The target is a Crp/Fnr family transcriptional regulator from Chloroflexota, and the binder is a 63-residue minibinder.

Target sequence: MNSLTNLLPDHPLFKHLPDDTLDDLARSAIKKTYTSQEIIIHQEDVWPFLFLLANGEINAVKQSPEGRTFTATSLKSGDIFWGLSFFIEDAPMPVYLQAKQDSTIYTWNREDLIPIIKENGIMAWRLCQMMIKRMQLASGIVEDLAFHPVMSRLAGLLLDIFGDAEDEFMARDLTLEDMASHIGTTREMVCRHLYRFAEEGAIEIRRTELRITNREFLEMQLRK

Starting binder sequence: MTREERAREIASDFAAIYEYNLRTGGNTSKDFLVEEVRGFLDPDDDDELIREAYRIFEERLRR

Co-folded model of the target and the binder:
């Protein structure tokens, strides 16, 4: 593993800094290594650092009170990440960080890095761009989770299986549980959306057969 | 899956149909819901199971 002085001059966030500033940053950074599956920081802890991922892969994961997890993002070599409290004093981590594989990071505290950011408009601008990119990714995830994945996936499944015979009943060999498994949802969600499709006049469903009665309606769900 | 677990699943199917029809002004009577749910059942689901599932659904409505 080469020293940080080899990584900083070519990194988009740091490359416009004077050489003596890059040397100061290389000296003030704290190198940390983690093995696969190791927790770097726990959810809800205050972690006032910014880091560069020099090598490896790190997942940012949200855990619910019931213990379910959602991987919000994955960090790769060259990526920058920060605890919220690096910028907003005492803000707790909304996620935990876990090494997906053996990983090396270089960290800076607020005192070593924030004055440099404040004095360097290009560096501050690059950070703003990185923050906006992450906000856009998070907004897209919320949209996908809130609005379209089940209805669109179910419409696609129905068209794949029954779409060759519009207005003709075809044998329905799969249960609602089978449909749920195929599209990655629950039986309850399948029932809810199938009933909606039936009441909208798009399908007619019976215990052992199904027909598509409005193909265009189902196709419109795919484009959402 | 136990028979009791299956009845609880079908009770959720009743709830889905009921909730939709209540919101849209559709039919919510027991006889109608029982007929509608049949299209969503597995081939081996029998009438006793349907009746038990409706009872579970009805209890959930009443707290």
């Amino acid at each position: 593993m080469n020293s940080l002085t080899n990584l900083l001059p070519d990194h988009p966030l740091f490359k416009h800094l004077p050489d003596d500033t890059l040397d100061d940053l290389a000296r003030s950074a704290i190198k940390k290594t983690y093995t696969s599956q190791e927790i770097i920081i726990h959810q809800e802890d205050v972690w006032p650092f910014l880091f560069l991922l020099a090598n490896g892969e790190i997942n940012a994961v949200k855990q619910s009170p019931e213990g379910r997890t959602f991987t919000a993002t994955s960090l790769k070599s060259g990526d920058i990440f920060w605890g919220l409290s690096f910028f907003i004093e005492d803000a707790p981590m909304p996620v935990y960080l876990q090494a997906k594989q053996d990983s090396t990071i270089y960290t800076w505290n607020r005192e070593d890095l924030i004055p440099i950011i404040k004095e360097n408009g290009i560096m501050a601008w690059r950070l703003c761009q990185m923050m906006i990119k992450r906000m856009q990714l998070a907004s897209g995830i919320v949209e996908d989770l809130a609005f379209h994945p089940v209805m669109s996936r179910l419409a696609g499944l129905l068209l794949d299986i029954f779409g060759d015979a519009e207005d003709e009943f075809m044998a329905r060999d799969l249960t609602l549980e089978d449909m749920a498994s195929h599209i990655g949802t629950t039986r309850e969600m399948v029932c809810r959306h199938l009933y909606r499709f039936a009441e909208e006049g798009a399908i007619e469903i019976r215990r052992t057969e199904l027909r598509i009665t409005n193909r265009e309606f189902l196709e419109m769900q795919l484009r959402k | 899956m136990t028979r009791e677990e299956r009845a609880r699943e079908i009770a959720s199917d009743f709830a889905a149909i009921y909730e939709y029809n209540l919101r849209t002004g559709g039919n919510t009577s027991k006889d109608f819901l029982v007929e509608e749910v049949r299209g969503f059942l597995d081939p081996d689901d029998d009438d006793e199971l349907i009746r038990e599932a409706y009872r579970i659904f009805e209890e959930r409505l009443r707290r």

All structures and binding outcomes described here were computed by a model; none was measured in an experiment.

The first variant carried Val34 to Ile, in the binder's second helix. The mutation was predicted to hurt binding badly, and the parent, here the starting design, was kept. Val34 had made no steady contact with the target, and the model could not settle on a pose for the variant. The contacts therefore do not explain why adding a single carbon to an already greasy side chain should have cost so much.

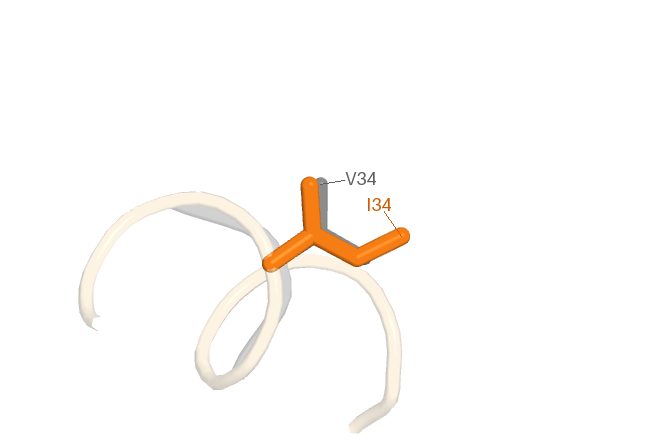
Val34 to Ile in the binder, laid onto the parent's pose, with the old side chain in gray and the new one in orange; no target residue lies close enough to be drawn. Throughout, dashed lines are the polar contacts of just the one model drawn; the description keeps to bonds found in a majority of the models.

Next came Asp45 to Phe, in the loop that follows the binder's second helix. Our model suggested that this mutation hindered recognition of the target, and the parent was retained. In the parent, the backbone of Asp45 hydrogen-bonded to the target's Arg207. No reliable pose emerged for the variant, so the fate of that bond is unknown. One plausible reading is that a large aromatic ring suited a place beside a charged arginine less well than an acid did.

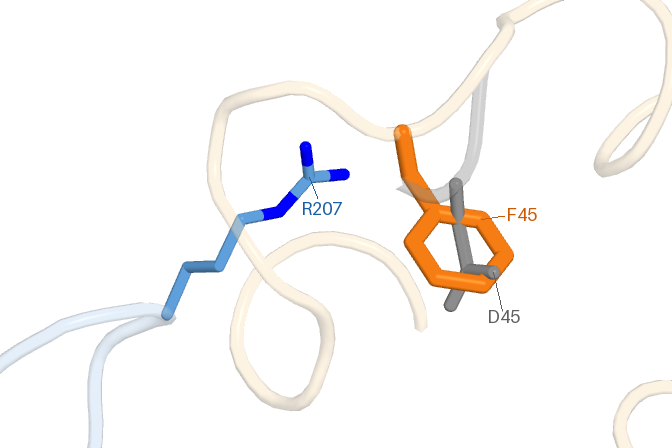
Asp45 to Phe in the binder, laid onto the parent's pose, near the target's Arg207.

The same loop was then changed at a different position, Asp42 to Asn. Introducing this mutation into the binder sharply lowered its predicted affinity for the target, and the parent stayed in place. Asp42 had rested against the target's Thr175. Asparagine is almost the same size as aspartate but lacks its negative charge, so the loss of charge may have mattered. With no dependable pose for the variant, that remains a guess.

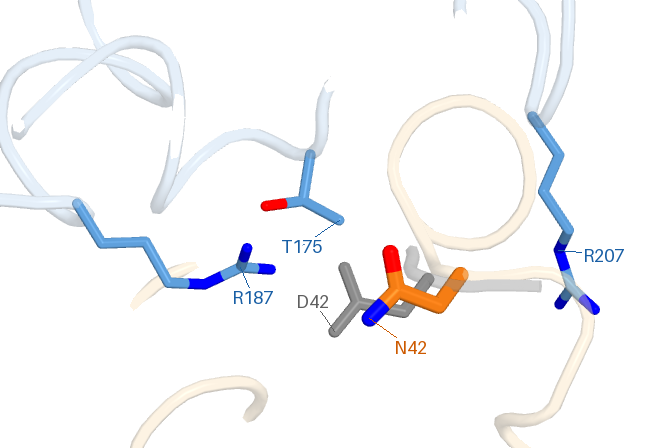
Asp42 to Asn in the binder, laid onto the parent's pose, near the target's Thr175, Arg187 and Arg207.

Asn21 to Ser altered the binder's first helix. The predicted grip of this variant on the target loosened greatly, and the parent was not replaced. Asn21 had both hydrogen-bonded to the target's Tyr195 and lain against it. Serine is also polar but shorter, so it may have been unable to keep both contacts. The model offered no trustworthy pose in which to check this.

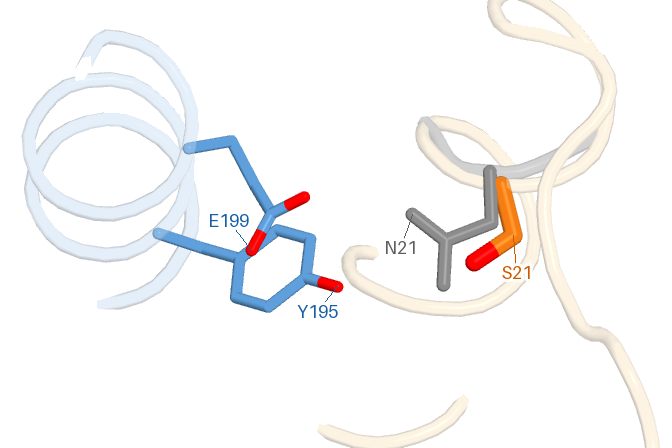
Asn21 to Ser in the binder, laid onto the parent's pose, near the target's Tyr195 and Glu199.

Position 45 was revisited with Asp45 to Leu. The mutation was predicted to weaken binding to the target by a wide margin, and the parent was kept. The residue replaced was again the loop aspartate whose backbone hydrogen-bonded to the target's Arg207, and again the variant's pose was unresolved. Leucine, like phenylalanine, is bulky and uncharged, and the two results together suggest that a hydrophobic side chain was poorly suited to this spot.

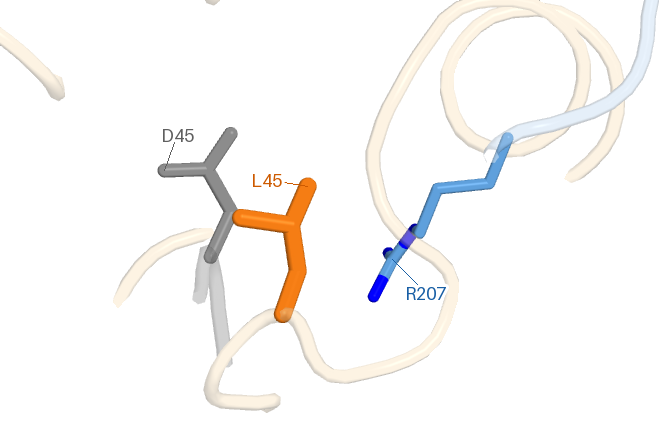
Asp45 to Leu in the binder, laid onto the parent's pose, near the target's Arg207.

Asp42 to Tyr put a large aromatic side chain where the loop had touched the target's Thr175. Against the target, this variant was predicted to perform far worse than the parent, which remained the basis for further changes. Tyrosine removes the negative charge, as asparagine had, and adds considerable bulk. Either could have contributed, but without a confident placement of the variant the contacts could not separate them.

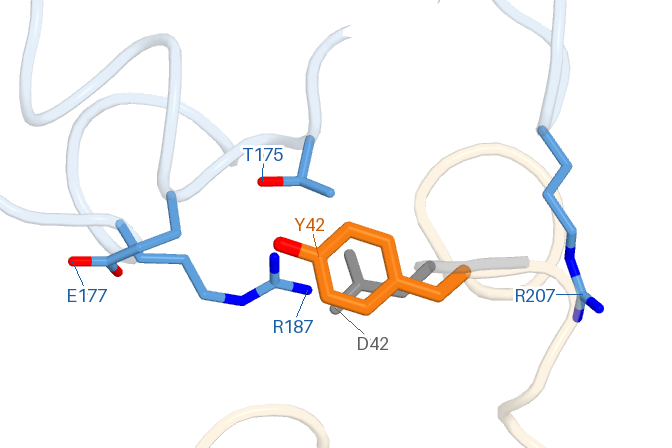
Asp42 to Tyr in the binder, laid onto the parent's pose, near the target's Thr175, Glu177, Arg187 and Arg207.

Arg38 to Glu reversed a charge in the binder's second helix. The change was predicted to help binding, and this variant became the new parent. Arg38 had sat near the target's Arg207, positive beside positive; Glu38 formed a salt bridge with that same arginine. Replacing repulsion with attraction is the likely reason for the gain. Other contacts shifted as well: the binder's Glu9 gained a salt bridge with the target's Arg187, Glu36 a hydrogen bond to Tyr195, and Asp42 a backbone hydrogen bond to Arg207, while Ser12 lost its contacts with the target's Glu188.

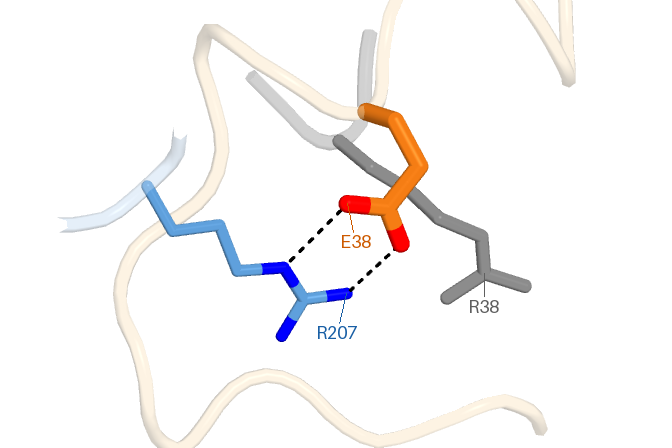
Arg38 to Glu in the binder, beside the target's Arg207.

Two mutations were then made together, Glu36 to Arg in the second helix and Asp42 to Gln in the loop. Our model suggested that the pair enhanced recognition of the target, and both were carried forward. Glu36 had lain against the target's Tyr195, with a hydrogen bond to it, but close to the like-charged Glu199. Arg36 still lay against Tyr195 and now formed a salt bridge with Glu199. At position 42, the backbone hydrogen bond to the target's Arg207 was the same before and after. The new charge pairing may account for the gain, but the two mutations were not tested separately, so neither can be given the credit.

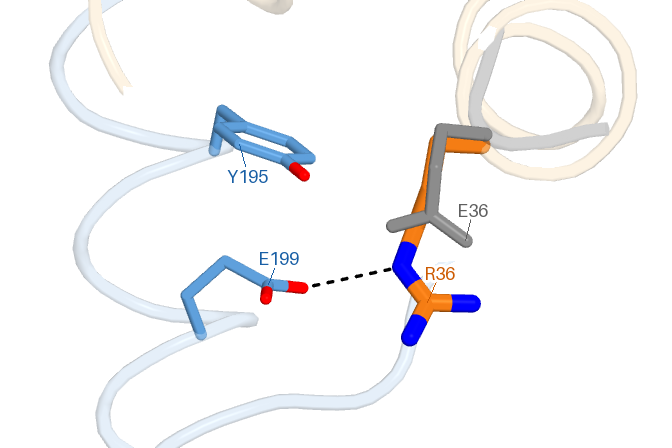
Glu36 to Arg in the binder, beside the target's Tyr195 and Glu199.

Glu9 to Asn changed the binder's first helix. Introducing it kept the predicted affinity about the same, and the parent was left as it was. Glu9 had formed a salt bridge with the target's Arg187 while sitting close to the like-charged Glu177. Asn9 hydrogen-bonded to Glu177, stayed against Arg187 and made a backbone hydrogen bond to it. The lost salt bridge was apparently not essential.

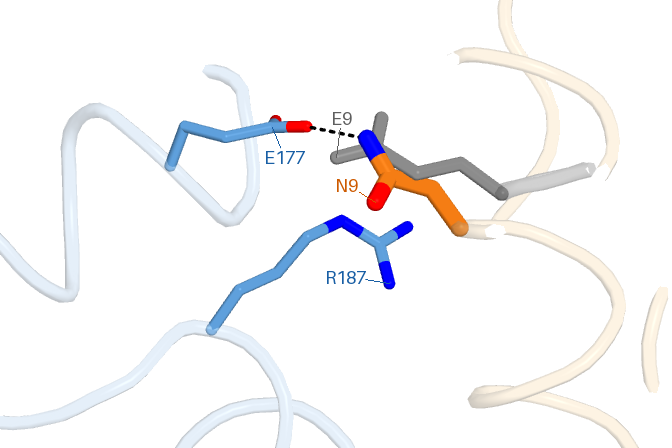
Glu9 to Asn in the binder, near the target's Glu177 and Arg187.

Ala16 to Ile enlarged a small side chain on the same helix. The predicted grip of this variant on the target tightened, and it became the new parent. Ala16 had made only marginal contact with the target's Cys191 and Arg192, whereas Ile16 packed against both and also against Glu188. The larger hydrophobic side chain probably helped by covering more of the target's surface.

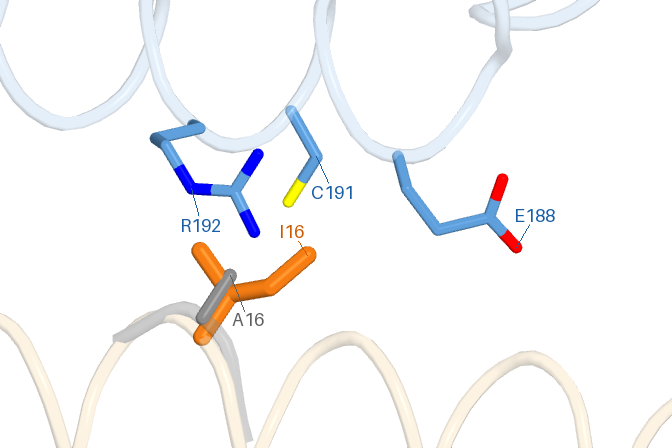
Ala16 to Ile in the binder, against the target's Glu188, Cys191 and Arg192.

Glu9 to Gln tested the first helix's acid again, this time with Ile16 present. The mutation was predicted to leave binding essentially unchanged, and the parent was not replaced. Gln9 still lay against the target's Arg187 but no longer formed a salt bridge with it. As with asparagine, losing the charge had little apparent cost.

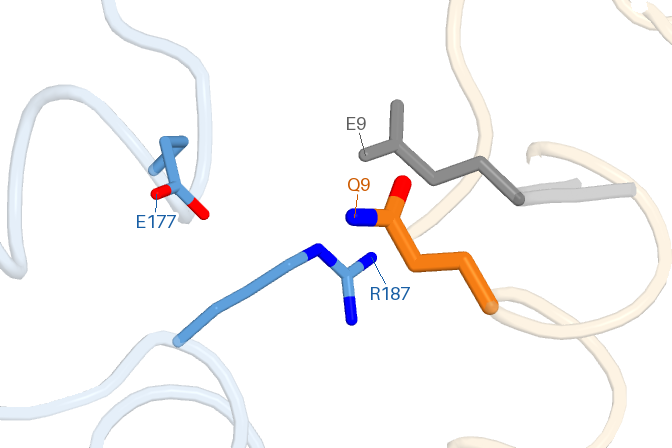
Glu9 to Gln in the binder, near the target's Glu177 and Arg187.

Arg36 to Lys kept the positive charge in the second helix but changed the group that carries it. Against the target, this variant was predicted to perform on par with the parent, which was retained. Lysine preserved both contacts, lying against the target's Tyr195 and forming a salt bridge with Glu199. This suggests that a long, positively charged side chain was enough here, whichever of the two supplied it.

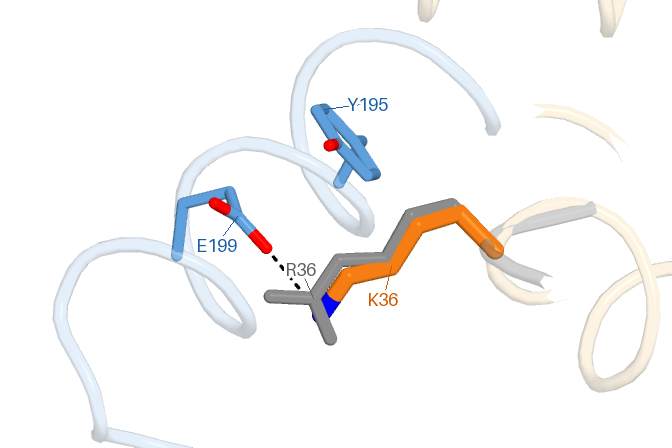
Arg36 to Lys in the binder, beside the target's Tyr195 and Glu199.

Phe40 to Thr replaced the large aromatic residue near the end of the second helix. The change was predicted to hurt binding, and the parent stayed. Phe40 had packed against five target residues, Leu176, Cys191, Leu194, Tyr195 and Ile205; Thr40 kept only Leu176. The backbone hydrogen bond from the binder's Pro43 to the target's Arg207 was lost too. Threonine was probably too small and too polar to fill this largely hydrophobic site.

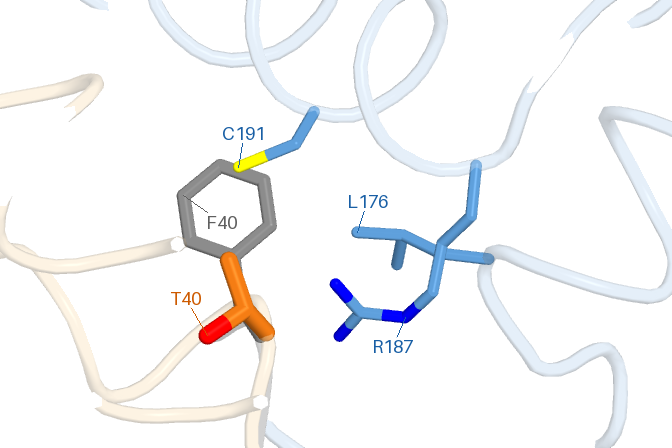
Phe40 to Thr, with the old binder laid onto the new pose, near the target's Leu176, Arg187 and Cys191.

Leu41 to Lys introduced a positive charge where the loop begins. Our model suggested that it hindered recognition of the target, and the parent was kept. Both side chains lay against the target's Arg207, but the lysine also brought its charge close to the arginine's. Repulsion between the two is the likely cost.

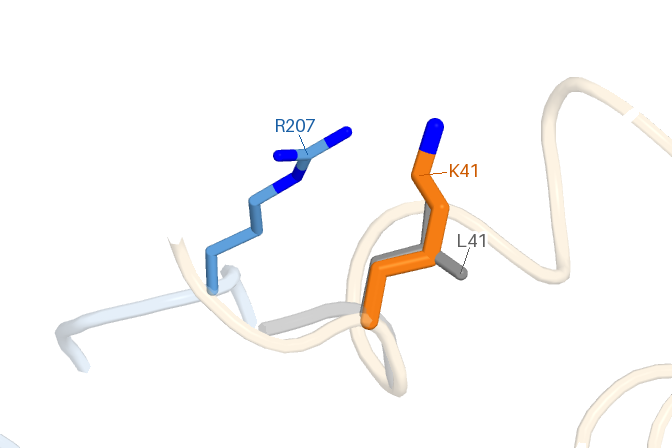
Leu41 to Lys in the binder, beside the target's Arg207.

Arg6 to Glu reversed a charge near the start of the first helix. Introducing it lowered the predicted affinity for the target, and the parent was retained. Arg6 had sat near the like-charged Arg187 of the target, so an acid might have been expected to help. Instead, Glu6 made no steady contact with the target, and the contacts do not explain the loss.

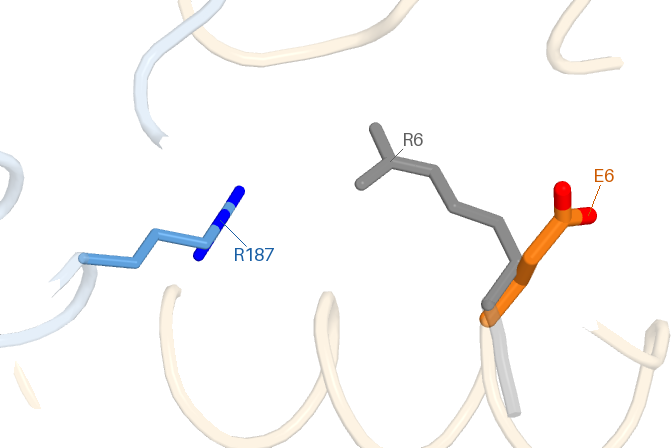
Arg6 to Glu in the binder, near the target's Arg187.

The best design overall was therefore the one carrying Arg38 to Glu, Glu36 to Arg, Asp42 to Gln and Ala16 to Ile. It was predicted to bind far better than the starting design, with a confidently modelled interface.

Final binder sequence: MTREERAREIASDFAIIYEYNLRTGGNTSKDFLVERVEGFLQPDDDDELIREAYRIFEERLRR

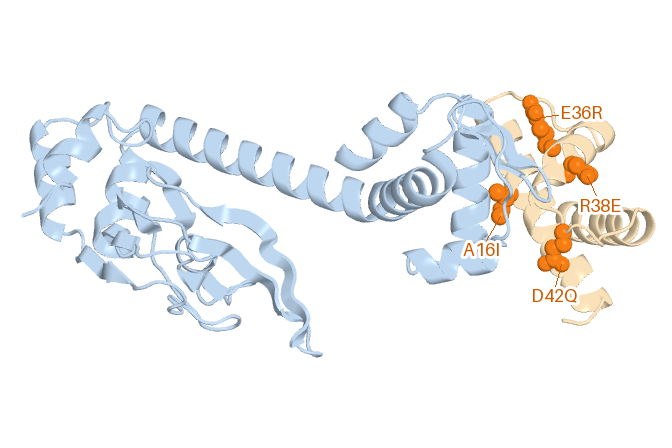
The whole final complex, with the target in pale blue, the binder in pale orange and the side chains that differ from the start as orange spheres.

Taken together, the predictions favor a binder that answers this target's charges and fills its hydrophobic patch. Near the target's Arg207, they favor an acid at position 38 and an uncharged, greasy residue at 41; a positive charge at either place was the poorer choice. Position 36, between Tyr195 and Glu199, accepts arginine or lysine equally well, although the benefit of leaving glutamate was seen only alongside the change at 42. Position 40 calls for a large aromatic side chain such as phenylalanine, and position 16 favors isoleucine over alanine. Asparagine at 21, in contact with Tyr195, is best kept, as serine fared much worse.

Other positions call for caution. At 45, aspartate is preferred to phenylalanine or leucine. At 42, asparagine and tyrosine did badly in the starting design, yet glutamine was accepted later in company with another mutation, so no simple rule holds. Position 9 tolerates glutamate, asparagine or glutamine. Arginine at 6 and valine at 34 are safest left alone, even though the contacts do not show why.